Side-chain changes in a minibinder against a Mycobacteriales HTH hxlR-type protein

The starting design was a 94-residue helical minibinder that lay against its target, an HTH hxlR-type domain-containing protein from Mycobacteriales, mainly through its first and fifth helices. All structures and binding outcomes here came from prediction, not measurement.

Target sequence: MQAGAYIDSVSESSTLAYDVFAKKCPSRQVFEHVTGKWGALVLGTLGTGPQRFGEIRAQVEGISDRMLTQTLRTLCDDGLAVRATASPAHPDYQLTDAGQVVAVAVRTLIAAVEAAMERGAGG

Starting design: NKSSAFISFLLKFNKYLKKDEKEKKKLFEEFLSIEGLEKELKEFEKEYGKDSVITKLFRQLVEAAKKSEGNPAVIEIFVAYALLKIAVEFAPLQ

The two are predicted to dock like this:
Amino acid sequence: MQAGAYIDSVSESSTLAYDVFAKKCPSRQVFEHVTGKWGALVLGTLGTGPQRFGEIRAQVEGISDRMLTQTLRTLCDDGLAVRATASPAHPDYQLTDAGQVVAVAVRTLIAAVEAAMERGAGG
Amino acid sequence: NKSSAFISFLLKFNKYLKKDEKEKKKLFEEFLSIEGLEKELKEFEKEYGKDSVITKLFRQLVEAAKKSEGNPAVIEIFVAYALLKIAVEFAPLQ
Repeated sequence: MQAGAYIDSVSESSTLAYDVFAKKCPSRQVFEHVTGKWGALVLGTLGTGPQRFGEIRAQVEGISDRMLTQTLRTLCDDGLAVRATASPAHPDYQLTDAGQVVAVAVRTLIAAVEAAMERGAGG
Repeated sequence: NKSSAFISFLLKFNKYLKKDEKEKKKLFEEFLSIEGLEKELKEFEKEYGKDSVITKLFRQLVEAAKKSEGNPAVIEIFVAYALLKIAVEFAPLQ
């Protein structure tokens, strides 16, 4: 029971939000993977449907083949993406159900930040 | 289960962020006000239990929103951040 004093509610709120991810738990690593520049962008690209490696690369400006390979491997290891078996020479990548939820959440965070910037908070 | 309390709220919030400012002001009072967030917390408690990580994260969001004095831009960022944390916990990431 977290029956701390009312004064501690501010400290407890911010502390709990950070401490849940401060330790080396699997969710902390996944959070870092999906909030990184390449993870967020690749998730966003896959949010529109299955994509081939080259299609993802074309949409994520500046990403190298090595970075894209590593990013896709990480998302797959995290259970957020799968390599589709639509065979042949060029497999597609697509989001899992978990990946779809996370991709929506990532896009939502980006949208909230953009909305805050549009309010002229610090031009 | 796309109809879960968390997924429903996430999708509703995502759509809210895309509305123009007049629509956002109306919708904010409906579900992102302190009262609206407290109502949603009760849905989380009912579906996930009071002690689940998901419910605890949403409760932390509500407490942070109370301390922001209702500033919409601050609350929008807090909600988006909390929903991402919850999404990572909600998905069966094994």

Binder helix 1 ran along the target from V101 to A112. Binder helix 5 followed the same target helix and also reached target S27, V30 and F31. The contacts were mostly hydrophobic, although binder E21 and E76 formed salt bridges with target R119. Each variant was made from, and compared with, the best design so far, called the reference.

N14L and A73M together rendered the binder far less potent in its predicted binding. In the reference, binder N14 in helix 1 hydrogen-bonded to target T108, and binder A73 in helix 5 rested against target R119. The variant could not be placed reliably on the target. Leucine cannot make that hydrogen bond and methionine needs more room than alanine, but their effects could not be separated.

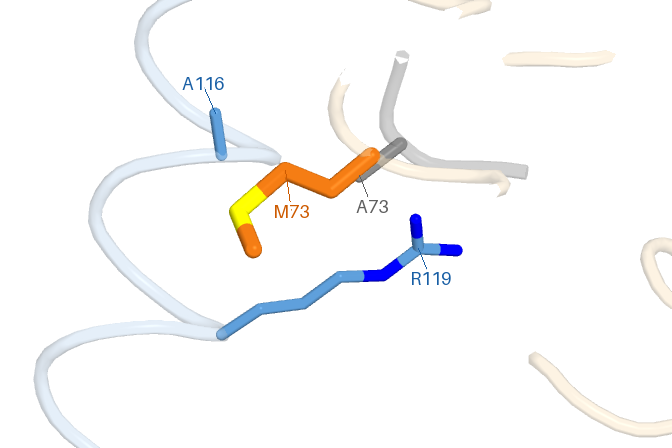
A73M near target A116 and R119, with the old side chain in gray, the new one in orange and target residues in blue. The close-ups each come from a single predicted structure, whose polar contacts are dashed; a bond that most other predictions lack is treated as absent in the text.

With L84K, predicted affinity worsened sharply. Binder L84, in helix 5, had nestled among target F31, A105 and V106, and with lysine no dependable complex emerged. Burying a charge among these nonpolar side chains was probably too costly.

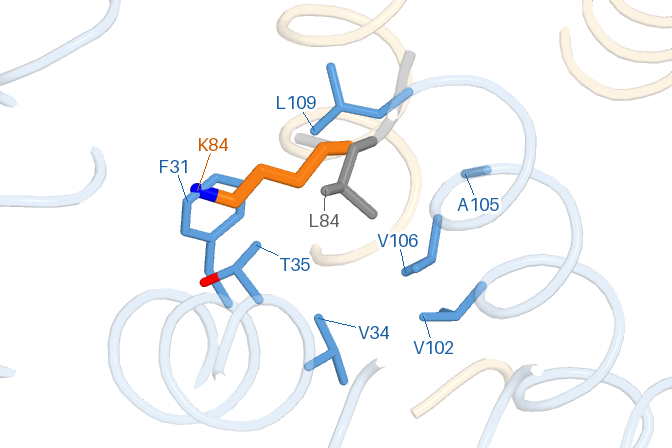
L84K, laid onto the reference pose, with target residues including F31, A105 and V106.

In the model, A87M made the binder much less sticky toward the target. Binder A87, a turn further along helix 5, had sat against target V102, whereas the variant had no convincing bound arrangement. The helices may have approached too closely here to admit a larger side chain.

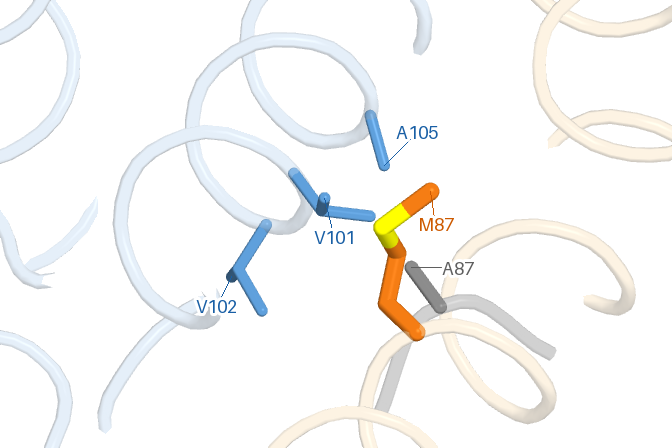
A87M with target V101, V102 and A105.

When the binder took on L17H, its predicted engagement was impaired. Binder L17 in helix 1 had covered target T108 and A112. Histidine kept A112 but traded T108 for A111, while binder P92 gained a contact with target A98. The flat, more polar ring probably suited this surface less well than leucine.

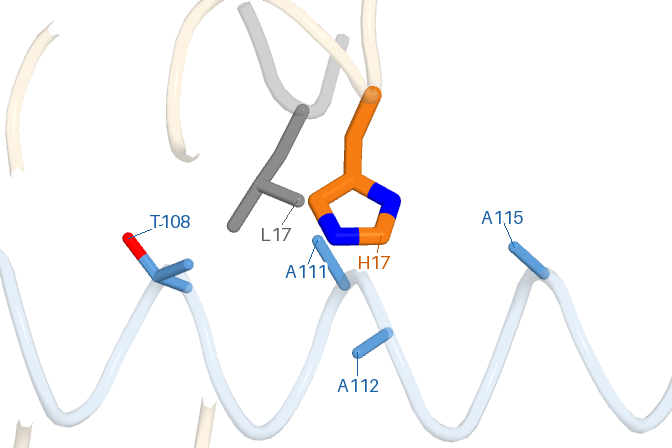
L17H with target T108, A111, A112 and A115.

L83I left the binder a less potent partner in the prediction. Binder L83 in helix 5 had only grazed target A105. Isoleucine pressed against it, but binder L10 lost A105 and binder L84 lost target V106. The new contact may have come at the expense of more useful ones.

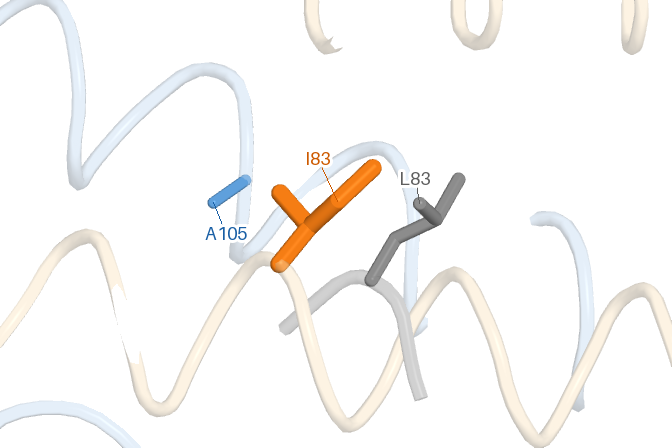
L83I beside target A105.

For E76K, computed affinity was about maintained. The salt bridge from binder E76 in helix 5 to target R119 gave way to two positive charges close together, and the pose shifted. Binder A73 left R119, binder E89 exchanged its hydrogen bond to target S27 for contact with target P26, and binder K85 reached target C25. Either the salt bridge contributed little or the rearrangement compensated.

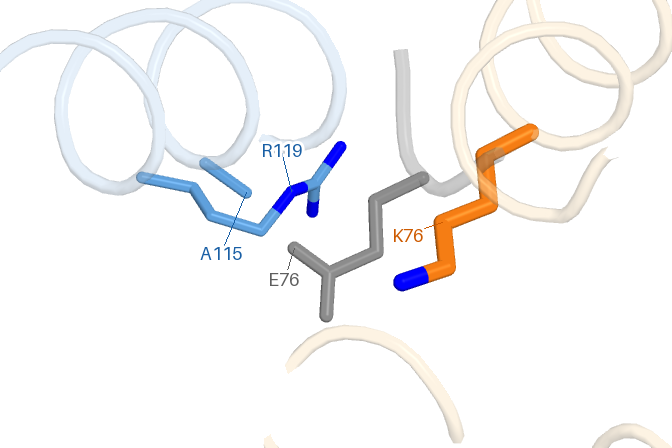
E76K with target A115 and R119.

L10E made the modelled binder less sticky. Binder L10 in helix 1 had lain on target V104 and A105. Glutamate kept V104 and hydrogen-bonded to the backbone of A105, but binder F6, L17 and A87 lost contact with target V101, T108 and V102, respectively. A charge in this hydrophobic stretch apparently loosened the surrounding fit.

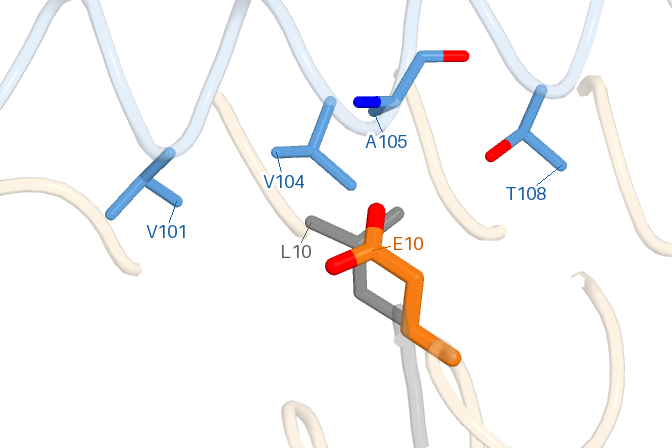
L10E with target V101, V104, A105 and T108.

With L83M, engagement was expected to be impaired. Methionine merely brushed target A105, as leucine had, so the contacts did not explain the loss. Since isoleucine had also fared worse, leucine may have served the binder's own packing.

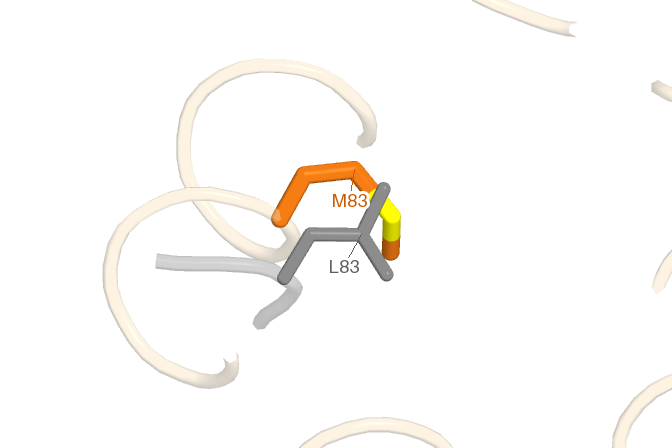
L83M, with no target residue close enough to be drawn.

F6Y lowered the binder's predicted potency. Both rings lay against target V101 from binder helix 1, but the pose shifted with tyrosine. The added hydroxyl may have been awkward to accommodate, although the contacts gave no clear cause.

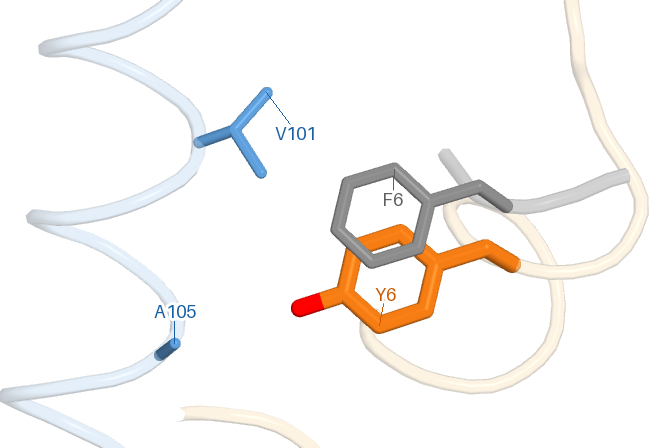
F6Y with target V101 and A105.

With A80G, predicted affinity improved, and the variant became the reference. Binder A80 in helix 5 had pressed on target L109, which glycine hardly reached. The pose shifted, and binder I77 moved off target A112 and V113. Lost contacts did not explain a gain, and glycine usually destabilizes helices, but removing the methyl group may have let the two proteins settle together more comfortably.

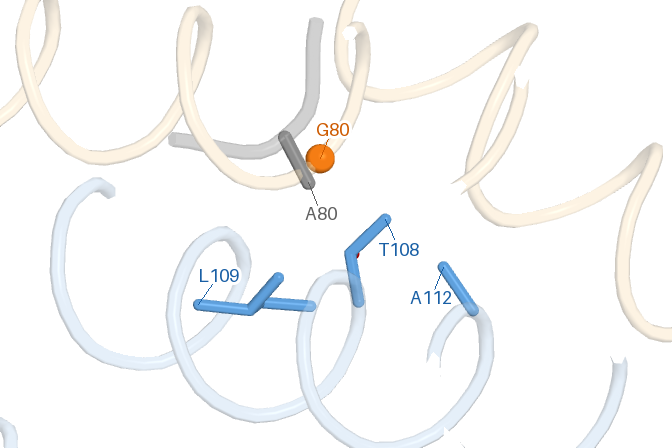
A80G with target T108, L109 and A112.

In the model, P92L made the binder stickier, and it too was carried forward. Binder P92, at the end of helix 5, had held no consistent contact, whereas leucine reached target P26 and S27. The gain plausibly came from extending the buried surface, and restoring a backbone NH may also have steadied the helix end.

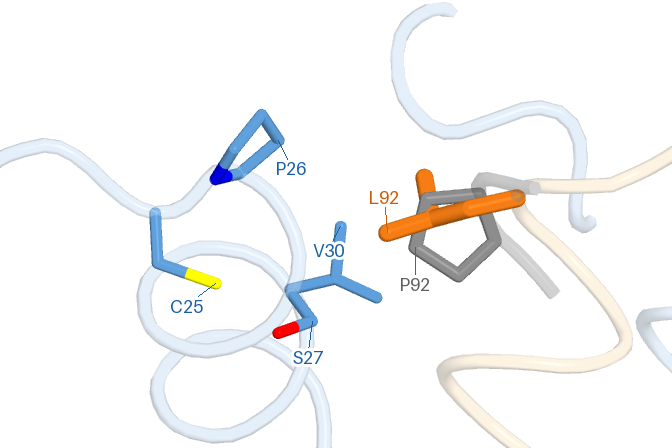
P92L with target C25, P26, S27 and V30.

When the binder took on E76Y and V88I, its predicted engagement was enhanced, and both changes entered the reference. Binder E76 by then only skimmed target A112, A115 and R119, whereas tyrosine lay across all three and A116. Small alanines and the aliphatic stem of arginine can make a good bed for a ring. Binder I88 kept valine's contacts with target S27, V30 and F31, with one more carbon to bury. Binder L10, F13 and P72 gained contact with target T108, A112 and R119, respectively, and binder K24 no longer sat near the like charge of R119. Neither change was tested alone, so the gain belonged to the pair.

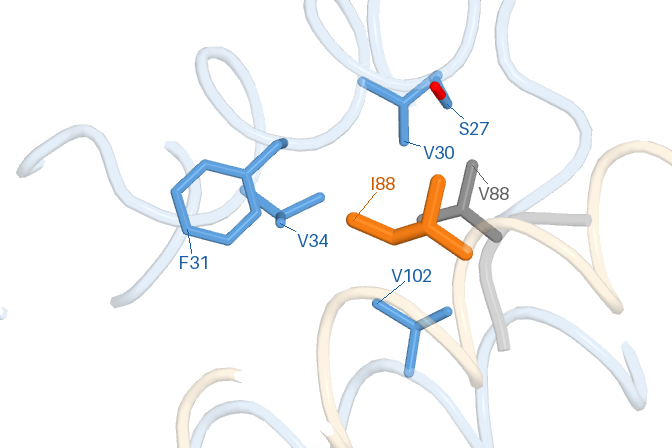
V88I with target S27, V30, F31, V34 and V102.

V53P rendered the binder less potent in the prediction. Neither residue at this position in binder helix 4 made lasting contact with the target, yet the pose shifted. Proline may have distorted the helix and disturbed the interface indirectly.

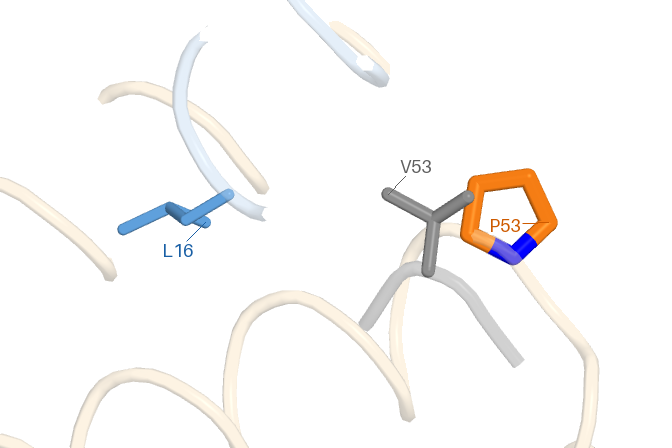
V53P with target L16.

For Y81I, computed affinity stayed about level, and the reference kept tyrosine. Binder Y81 in helix 5 had leaned on target F31, while isoleucine met target Y18 instead. One hydrophobic contact apparently substituted for the other.

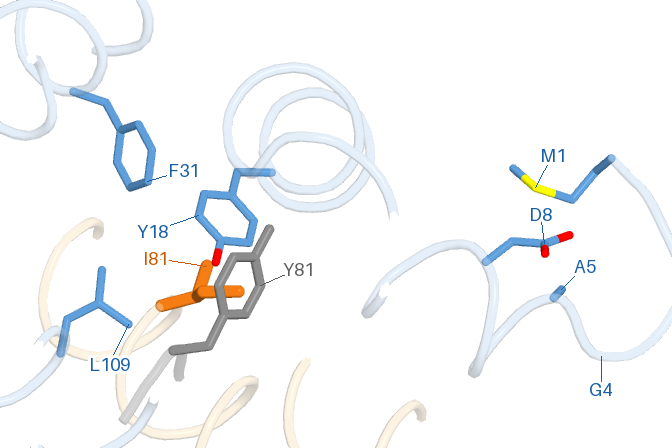
Y81I with target residues including Y18, F31 and L109.

A87I made the modelled binder far less sticky. The fit of binder A87 against target V102 gave way to a complex that could not be predicted with confidence. Branched isoleucine thus fared like flexible methionine, suggesting that bulk was the problem.

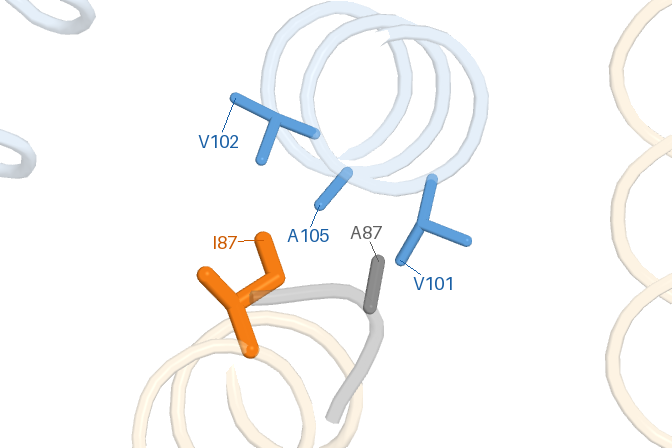
A87I with target V101, V102 and A105.

With Y76W, engagement was expected to be severely impaired. Tryptophan kept target A112 and A115 but lost tyrosine's contacts with A116 and R119. The contacts that binder L10, F13 and P72 had recently gained also disappeared, although binder N14 reached target V104. The larger ring probably could not lie in the same shallow site without displacing its neighbours.

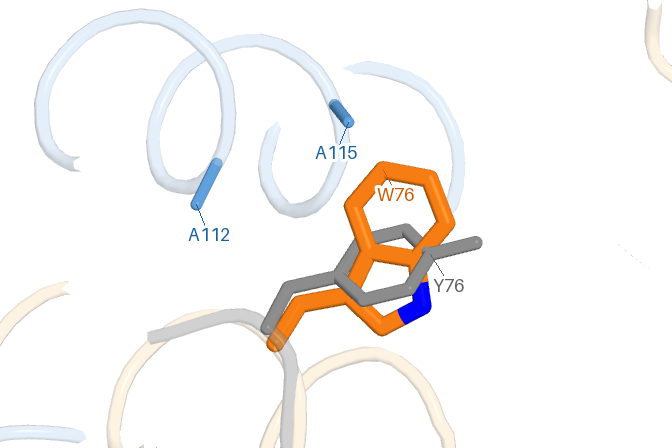
Y76W with target A112 and A115, with the old binder laid onto the new pose.

N14Q left the binder neither clearly more nor less potent in the prediction, and was not kept. Binder N14 had both touched and hydrogen-bonded to target T108, while glutamine only brushed target V104, R107 and T108. The hydrogen bond therefore seemed dispensable, at least with a polar replacement.

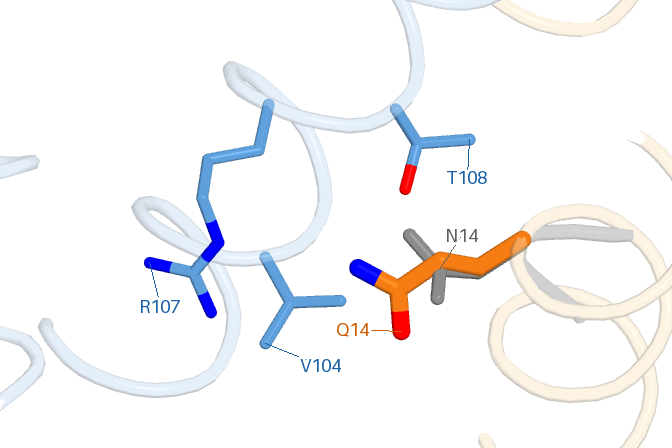
N14Q with target V104, R107 and T108.

For E38K, predicted affinity was essentially maintained, and the reference stood. Neither residue at this position in binder helix 3 engaged the target consistently, which probably explained why reversing the charge mattered so little.

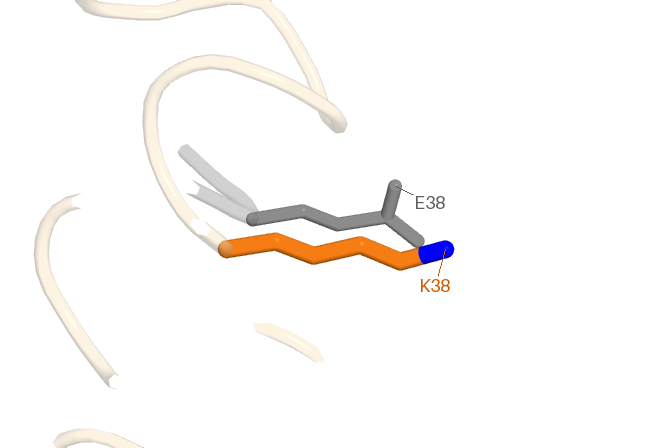
E38K, with no target residue near enough to be drawn.

The best design carried A80G, P92L, E76Y and V88I. It was predicted to bind far better than the starting design, through a confidently modelled interface.

Final design: NKSSAFISFLLKFNKYLKKDEKEKKKLFEEFLSIEGLEKELKEFEKEYGKDSVITKLFRQLVEAAKKSEGNPAVIYIFVGYALLKIAIEFALLQ

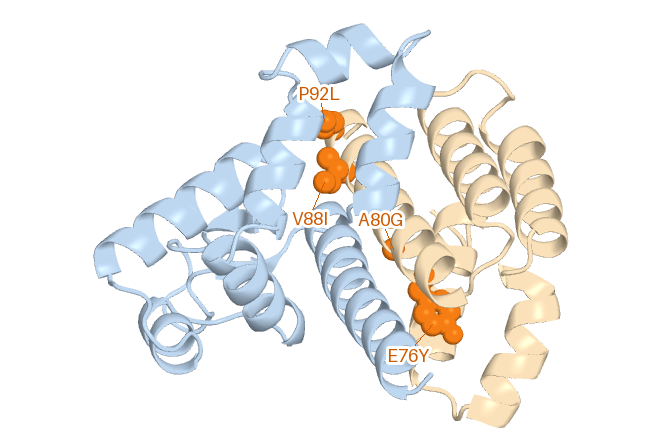
The final complex, with the target in pale blue, the binder in pale orange and the side chains that differ from the start as orange spheres.

Overall, the predictions favored a close, largely hydrophobic fit along target V101 to R119 and across target P26 to F31. In binder helix 1, they preferred F6 against target V101, L10 against V104 and A105, and L17 against T108 and A112 over more polar replacements. In binder helix 5, they favored L84 against target F31, A105 and V106, L92 against P26 and S27, and, as a pair, Y76 over A112 to R119 with I88 against S27, V30 and F31. Small residues suited two positions, with glycine at binder 80 facing target L109 and alanine at binder 87 facing target V102.

The predictions disfavored charge at binder positions 10 and 84, bulk at 87, tryptophan at 76, isoleucine or methionine in place of L83, and proline at 53. They tolerated glutamine at 14, isoleucine at 81 and lysine at 38 or, before tyrosine arrived, at 76. For this target, they rewarded well-fitted nonpolar contact more than the hydrogen bond and salt bridge that were probed.